Client: The target is PhoP, the alkaline phosphatase synthesis transcriptional regulatory protein from the Terrabacteria group.

Target sequence: MVIDEDRFAVYVDGEKQEFTPKEFELFRFLARHPGKVFSRDQLLEQVWGYDYPGDSRTVDVHIRHVRHKLEKIPKGEQVIETVRGVGYRFKEGWRC

Starting nanobody, numbered sequentially: EVQLVESGGGLVQAGGSLRLSCVASGITDGLDVAAWYRQPPGNERDWVATIIYDLPEYADSVKGRFTVSRDNAKNTLYLQMNSLEPEDTATYYCWDFNYDIWGQGTLVTVSS

This is the structural model for those sequences.
Amino acid sequence: MVIDEDRFAVYVDGEKQEFTPKEFELFRFLARHPGKVFSRDQLLEQVWGYDYPGDSRTVDVHIRHVRHKLEKIPKGEQVIETVRGVGYRFKEGWRC
Amino acid sequence: EVQLVESGGGLVQAGGSLRLSCVASGITDGLDVAAWYRQPPGNERDWVATIIYDLPEYADSVKGRFTVSRDNAKNTLYLQMNSLEPEDTATYYCWDFNYDIWGQGTLVTVSS
């Protein structure tokens, strides 16, 4: 078994993917609610489930990994914003 | 297997318009995070536009003239190109972030 955690890549049915399943679910959830701020506990509940026994810091780790992978895209890491003391949100597009 | 296929390229006069399409097959979650690149003859591949779900971004050289969009129901990414200039002549490529795959490209030629 070979694990390459530095690349944050997984294989699904033989196809390499940038996001792990949980990274994908977290990113998709945020992206479908642009402009809305979610606390770590809200994200833990919505993405991992309300009965998940783990630490809400799991959310922080996944956000860090998602941002890192999005660096391949110009300005990609900026699409998830940290709202200090509150949580995370997906960036809104232009208003005009 | 995952494939991206671009279409819509061709020869157009300066000032004209074209719409490019990129269809993803073999997956249902393709092109959620995607981009258009272009390679002018004899040059490196340059970034044109990115879309991340509903959030677009553009290279300065095309901002205001090009619009990227998605039709999730059709697994299709579009690039609407208006006010075309000879400098826009290139092979245009579609790229999917999550699968890290490219289409084969579609040639756009803008004549003076």

Consultant: Every structure and binding outcome here is a computed prediction, not a measurement.

Client: The first candidate changes the binder by Ile52→Val and Asn98→Leu. What happens?

Consultant: Predicted affinity is much lower, and no reliable complex emerges. In the starting design, our baseline, CDR2's Ile52 rests against target Phe27, Val79 and Phe90. CDR3's Asn98 hydrogen-bonds to target Gln17 and the backbone of Glu18 and Phe19. Valine shortens the reach and leucine cannot make side-chain hydrogen bonds, so either could be responsible.

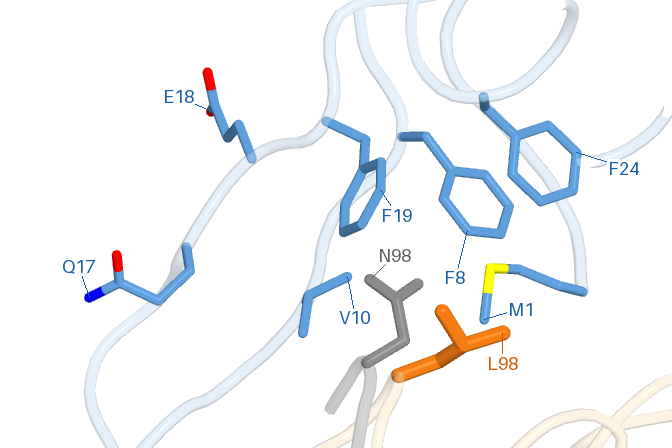
Asn98→Leu near target Gln17, Glu18 and Phe19, with the old side chain gray, the new one orange and target residues blue. The close-ups each come from a single predicted structure, whose polar contacts are dashed; the description keeps to bonds found in a majority of the models.

Client: What about Leu55→Trp with Asp100→Trp?

Consultant: Predicted affinity decreases sharply, leaving the binding geometry uncertain. Binder Leu55, in CDR2, lies against target Val79, Phe90 and Lys91, where tryptophan may be too bulky. Replacing CDR3's Asp100 removes a like charge near target Glu18, but also a salt bridge to target Lys72.

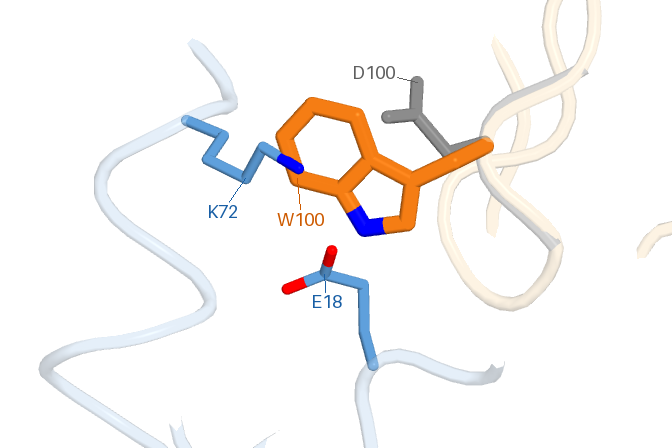
Asp100→Trp overlaid on the baseline pose, with target Glu18 and Lys72.

Client: And Leu55→Ile with Phe97→Val?

Consultant: Predicted affinity is far lower, with no trustworthy placement. The binder's Phe97, in CDR3, nestles among target Glu18, Phe19, Lys69, Leu70, Lys72 and Ile73. Valine probably fills too little of that space, while isoleucine at 55 branches closer to the backbone than leucine and may fit differently.

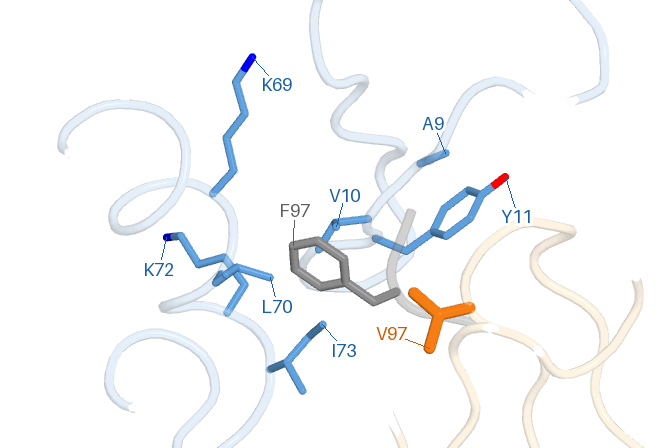
Phe97→Val with target Lys69, Leu70, Lys72 and Ile73.

Client: How does Asp32→Ser with Phe97→Leu fare?

Consultant: Predicted affinity decreases greatly. Binder Leu97 keeps target Glu18, Phe19, Lys72 and Ile73 but loses Lys69 and Leu70. Position 32, in CDR1, only grazes target Phe24 before and after. New contacts appear elsewhere, including binder Val33 with target Phe27, so the contacts do not readily explain so large a drop.

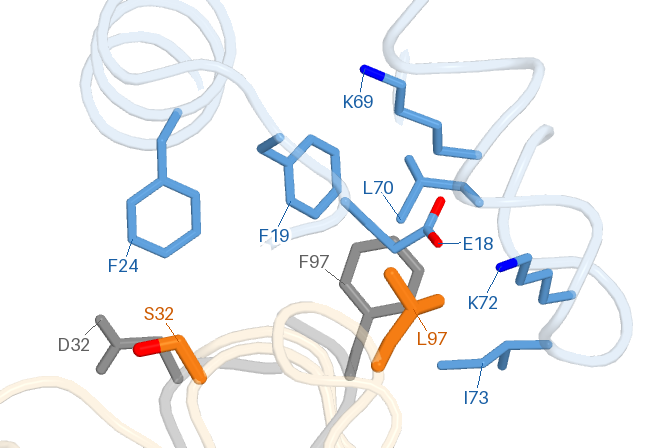
Phe97→Leu and Asp32→Ser with target Phe19, Phe24, Leu70 and Ile73.

Client: Suppose we take Leu55→Glu and Tyr99→Glu.

Consultant: Predicted affinity is much lower, and the complex is unresolved. Glutamate at binder position 55 would bring a charge to the oily surface of target Val79 and Phe90. In CDR3, the Tyr99 ring that leans on target Gln17 also goes, and the added negative charge may sit poorly near target Glu18.

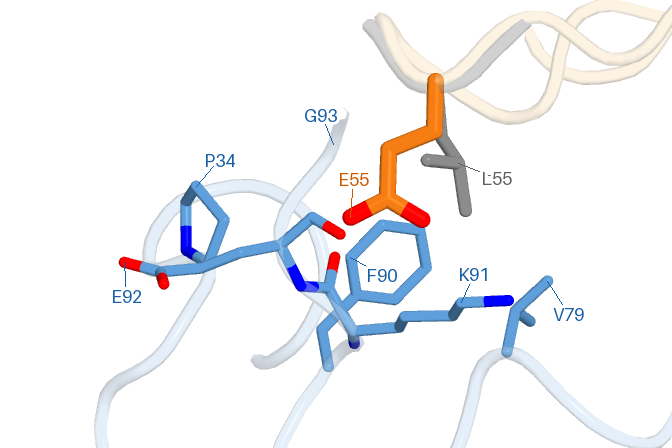
Leu55→Glu overlaid on the baseline pose, with target Val79, Phe90 and Lys91.

Client: What do Tyr53→Asp and Tyr99→Ser do?

Consultant: They bring a steep decrease in predicted affinity, without a dependable binding mode. CDR2's Tyr53 covers target Phe27, Arg28 and Ala31, along a helix. Aspartate might seem a partner for that arginine, but offers little to its nonpolar neighbours. Serine likewise removes the ring beside target Gln17.

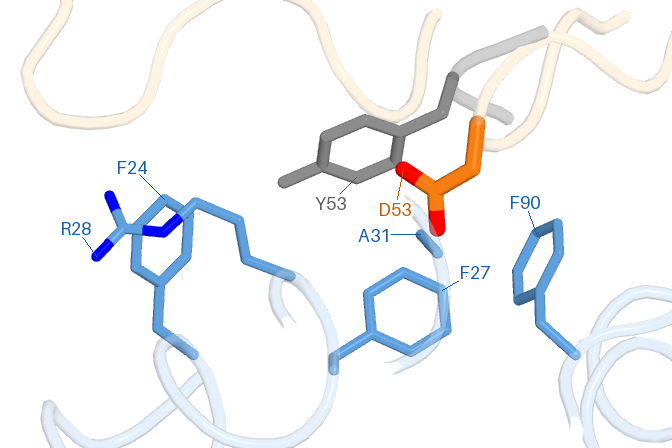
Tyr53→Asp overlaid on the baseline pose, with target Phe27, Arg28 and Ala31.

Client: And Tyr53→Trp with Asn98→Gln?

Consultant: Predicted affinity is again far lower, and the nanobody finds no convincing position. Both replacements keep the general chemistry but add size. Tryptophan may crowd the target helix, and glutamine's extra carbon may carry its amide past the hydrogen-bonding partners of binder Asn98.

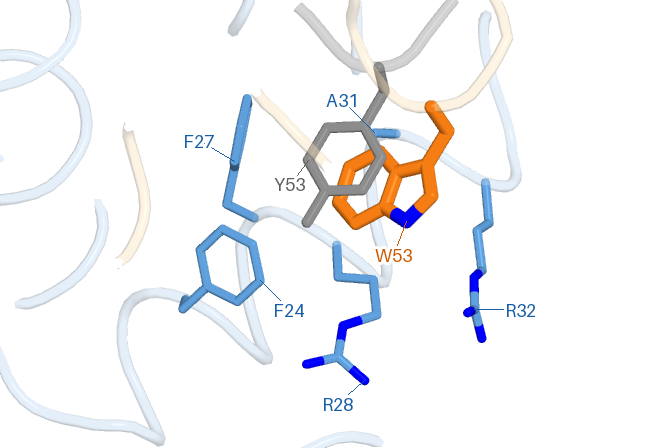
Tyr53→Trp with target Phe24, Phe27, Arg28 and Ala31.

Client: What comes of Val33→Ile with Tyr53→Phe?

Consultant: Predicted affinity is higher, and this candidate becomes the baseline. In CDR1, Val33 only brushes target Phe27 and Ile73, whereas the longer Ile33 settles against target Phe19 and Phe27. Binder Phe53 keeps the tyrosine's contacts and adds target Phe24, which now meets binder Asp32 instead of Asp29. Fuller nonpolar contact with these target rings is a plausible cause, though neither replacement can be credited alone.

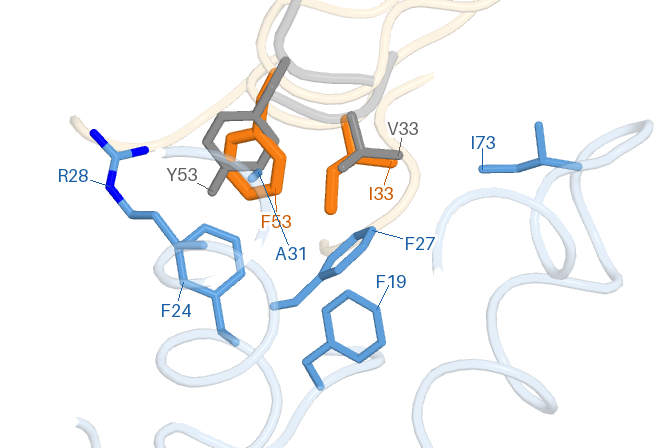
Tyr53→Phe and Val33→Ile with target Phe19, Phe24, Phe27 and Ala31.

Client: From that baseline, what about Phe53→Gly and Asp100→Thr?

Consultant: Predicted affinity decreases steeply, with no credible arrangement of the pair. Glycine strips away the binder ring covering target Phe24, Phe27, Arg28 and Ala31, and may loosen CDR2. Threonine removes the like charge near target Glu18, but any benefit is hidden.

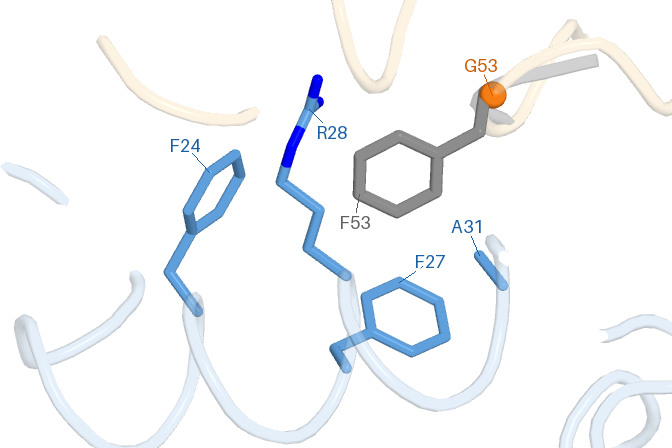
Phe53→Gly overlaid on the baseline pose, with target Phe24, Phe27, Arg28 and Ala31.

Client: And Phe53→Met with Tyr99→His?

Consultant: Predicted affinity is lower. Binder Met53 retains target Phe27 and Ala31 but loses Phe24 and Arg28, suggesting that a flexible chain covers this helix less well than a flat ring. Binder His99 trades contact with target Gln17 for a hydrogen bond to the backbone of Lys16. Binder Asp29 gains a hydrogen bond to target Arg28, but the net result remains a loss.

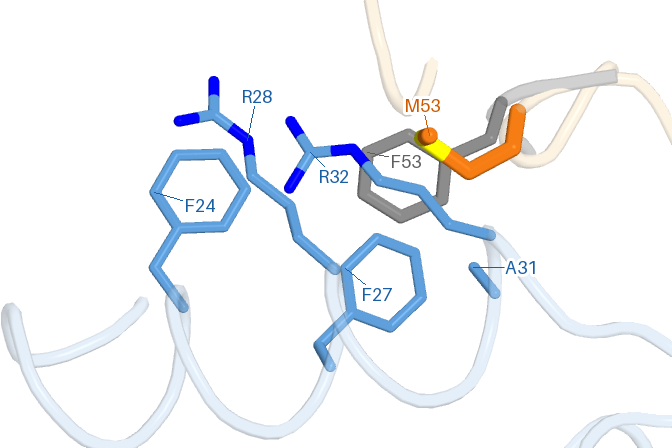
Phe53→Met with target Phe24, Phe27, Arg28 and Ala31.

Client: How about Phe53→Tyr together with Phe97→Trp?

Consultant: Predicted affinity is much lower, and no pose can be trusted. Tyrosine at binder position 53 is compatible with a modelled complex in the starting design, so suspicion falls more on Trp97. Its double ring may not fit between target Phe19, Leu70 and Ile73.

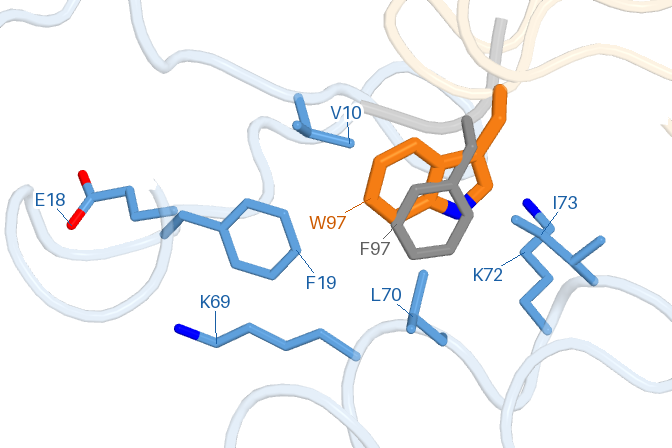
Phe97→Trp with target Phe19, Leu70, Lys72 and Ile73.

Client: And Phe53→Tyr with Asn98→Lys?

Consultant: There is a large decrease in predicted affinity. Binder Lys98 keeps the backbone-to-backbone hydrogen bond with target Glu18 but loses asparagine's other bonds to Gln17, Glu18 and Phe19. Binder Tyr53 loses target Phe24 and Arg28, and binder Ile33 parts from target Phe19. Both polar and nonpolar contacts thin out, and either may matter.

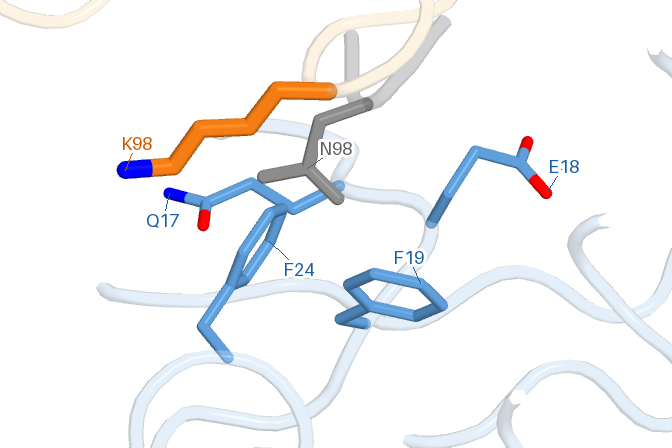
Asn98→Lys with target Gln17, Glu18, Phe19 and Phe24.

Client: What happens with Ile33→Leu and Asn98→Asp?

Consultant: Predicted affinity is far lower, and the docking is uncertain. Aspartate has asparagine's shape, but its side chain cannot donate a hydrogen bond and would put negative charge near target Glu18. Leucine may also fit target Phe19 and Phe27 less snugly than binder Ile33 does.

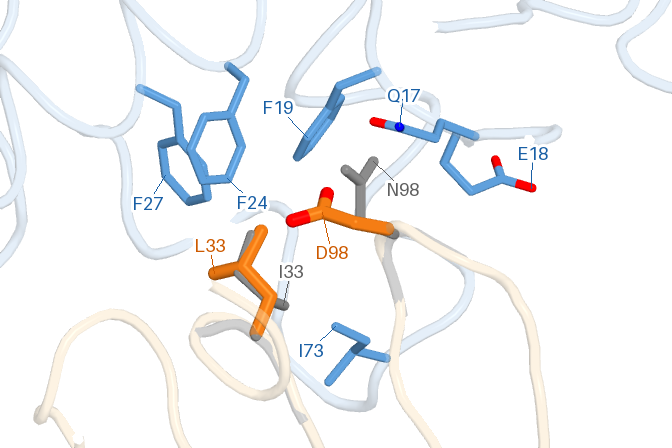
Asn98→Asp and Ile33→Leu overlaid on the baseline pose, with target Gln17, Glu18, Phe19 and Phe27.

Client: Take Leu55→Ile with Trp95→Ser.

Consultant: Predicted affinity decreases markedly, with no reliable complex. CDR3's Trp95 lies against target Ile73, and serine would leave much of that surface uncovered. Isoleucine at binder position 55 features in another large loss, but never appears alone, so its share is unknown.

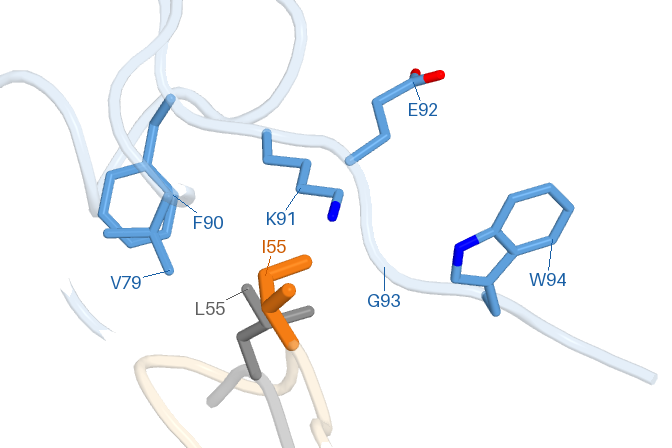
Leu55→Ile with target Val79, Phe90 and Lys91.

Client: What about Leu55→His and Asn98→His?

Consultant: Predicted affinity is lower. Binder His98 preserves much of asparagine's network, bonding to target Gln17 and the backbone of Glu18 and Phe19, which may limit the damage. Binder His55 keeps target Phe90, touches Pro34 and hydrogen-bonds to the backbone of Ala31, but leaves Val79 and Lys91. That polar bond may be a poor exchange for leucine's nonpolar fit.

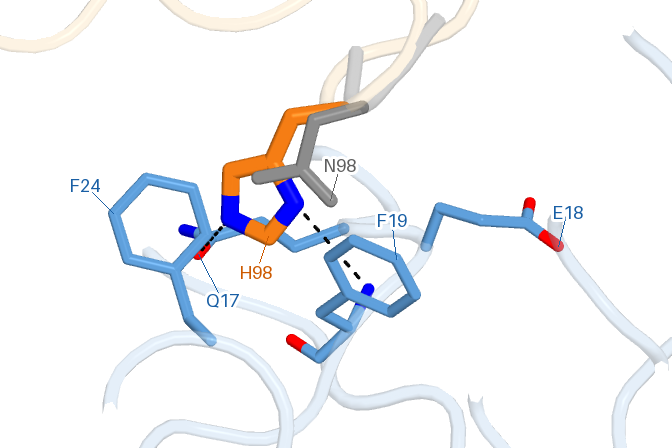
Asn98→His with target Gln17, Glu18, Phe19 and Phe24.

Client: And Ile52→Ser with Tyr99→Asn?

Consultant: Predicted affinity is much lower, with the binding mode left in doubt. Small, polar serine would leave a gap where binder Ile52 meets target Phe27, Val79 and Phe90. Asparagine also offers target Gln17 less surface than binder Tyr99 does.

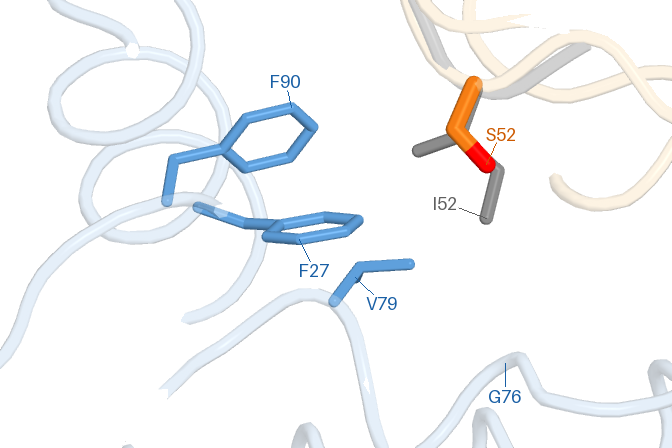
Ile52→Ser overlaid on the baseline pose, with target Phe27, Val79 and Phe90.

Client: How does Glu57→Phe with Phe97→Leu fare?

Consultant: Predicted affinity increases, so both replacements enter the baseline. In CDR2, Glu57's salt bridge to target Lys75 gives way to a ring lying against Lys75, Gln78 and Val79. Binder Leu97 loses target Glu18 and Lys69 but holds Phe19, Leu70, Lys72 and Ile73. Binder Ile33 gains target Phe24 and Ile73, and binder Ala35 also reaches Ile73, suggesting a closer overall fit. Leu97 accompanies a large loss when paired with Ser32 in the starting design, so its value may depend on its neighbours.

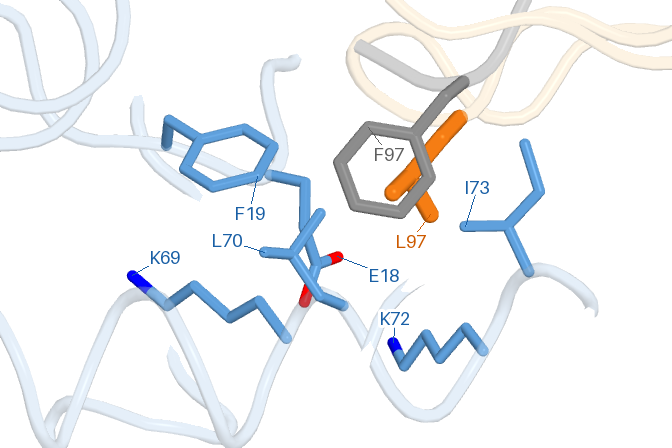
Phe97→Leu with target Phe19, Leu70, Lys72 and Ile73.

Client: Which design is best overall?

Consultant: That last candidate, carrying Val33→Ile, Tyr53→Phe, Glu57→Phe and Phe97→Leu. Its predicted affinity is much higher than the starting design's, and its interface is modelled with confidence.

Final sequence: EVQLVESGGGLVQAGGSLRLSCVASGITDGLDIAAWYRQPPGNERDWVATIIFDLPFYADSVKGRFTVSRDNAKNTLYLQMNSLEPEDTATYYCWDLNYDIWGQGTLVTVSS

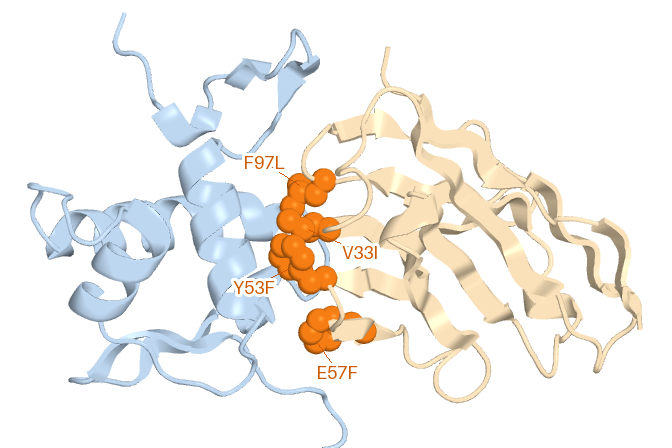
The final complex, with the target pale blue, the binder pale orange and side chains that differ from the start as orange spheres.

Client: So what does this target want from a binder?

Consultant: The predictions favor closely fitted nonpolar side chains beside a compact hydrogen-bonding site. Binder Ile33 and Phe53 cover the target helix around Phe24 and Phe27. Binder Ile52, Leu55 and Phe57 surround target Val79, with the first two also meeting Phe90. Binder Trp95 and Leu97 lie against target Lys72 and Ile73, while framework Tyr37 and Trp47 meet target Pro74. For the polar edge at target Gln17 to Phe19, the predictions favor binder Asn98, with Tyr99 alongside.

They disfavor candidates that shrink binder positions 52, 53 or 95, put tryptophan at 53, 55 or 97, place valine at 97, or add charge at 53, 55, 98 or 99. Because replacements always come in pairs, these preferences are inferences rather than isolated effects.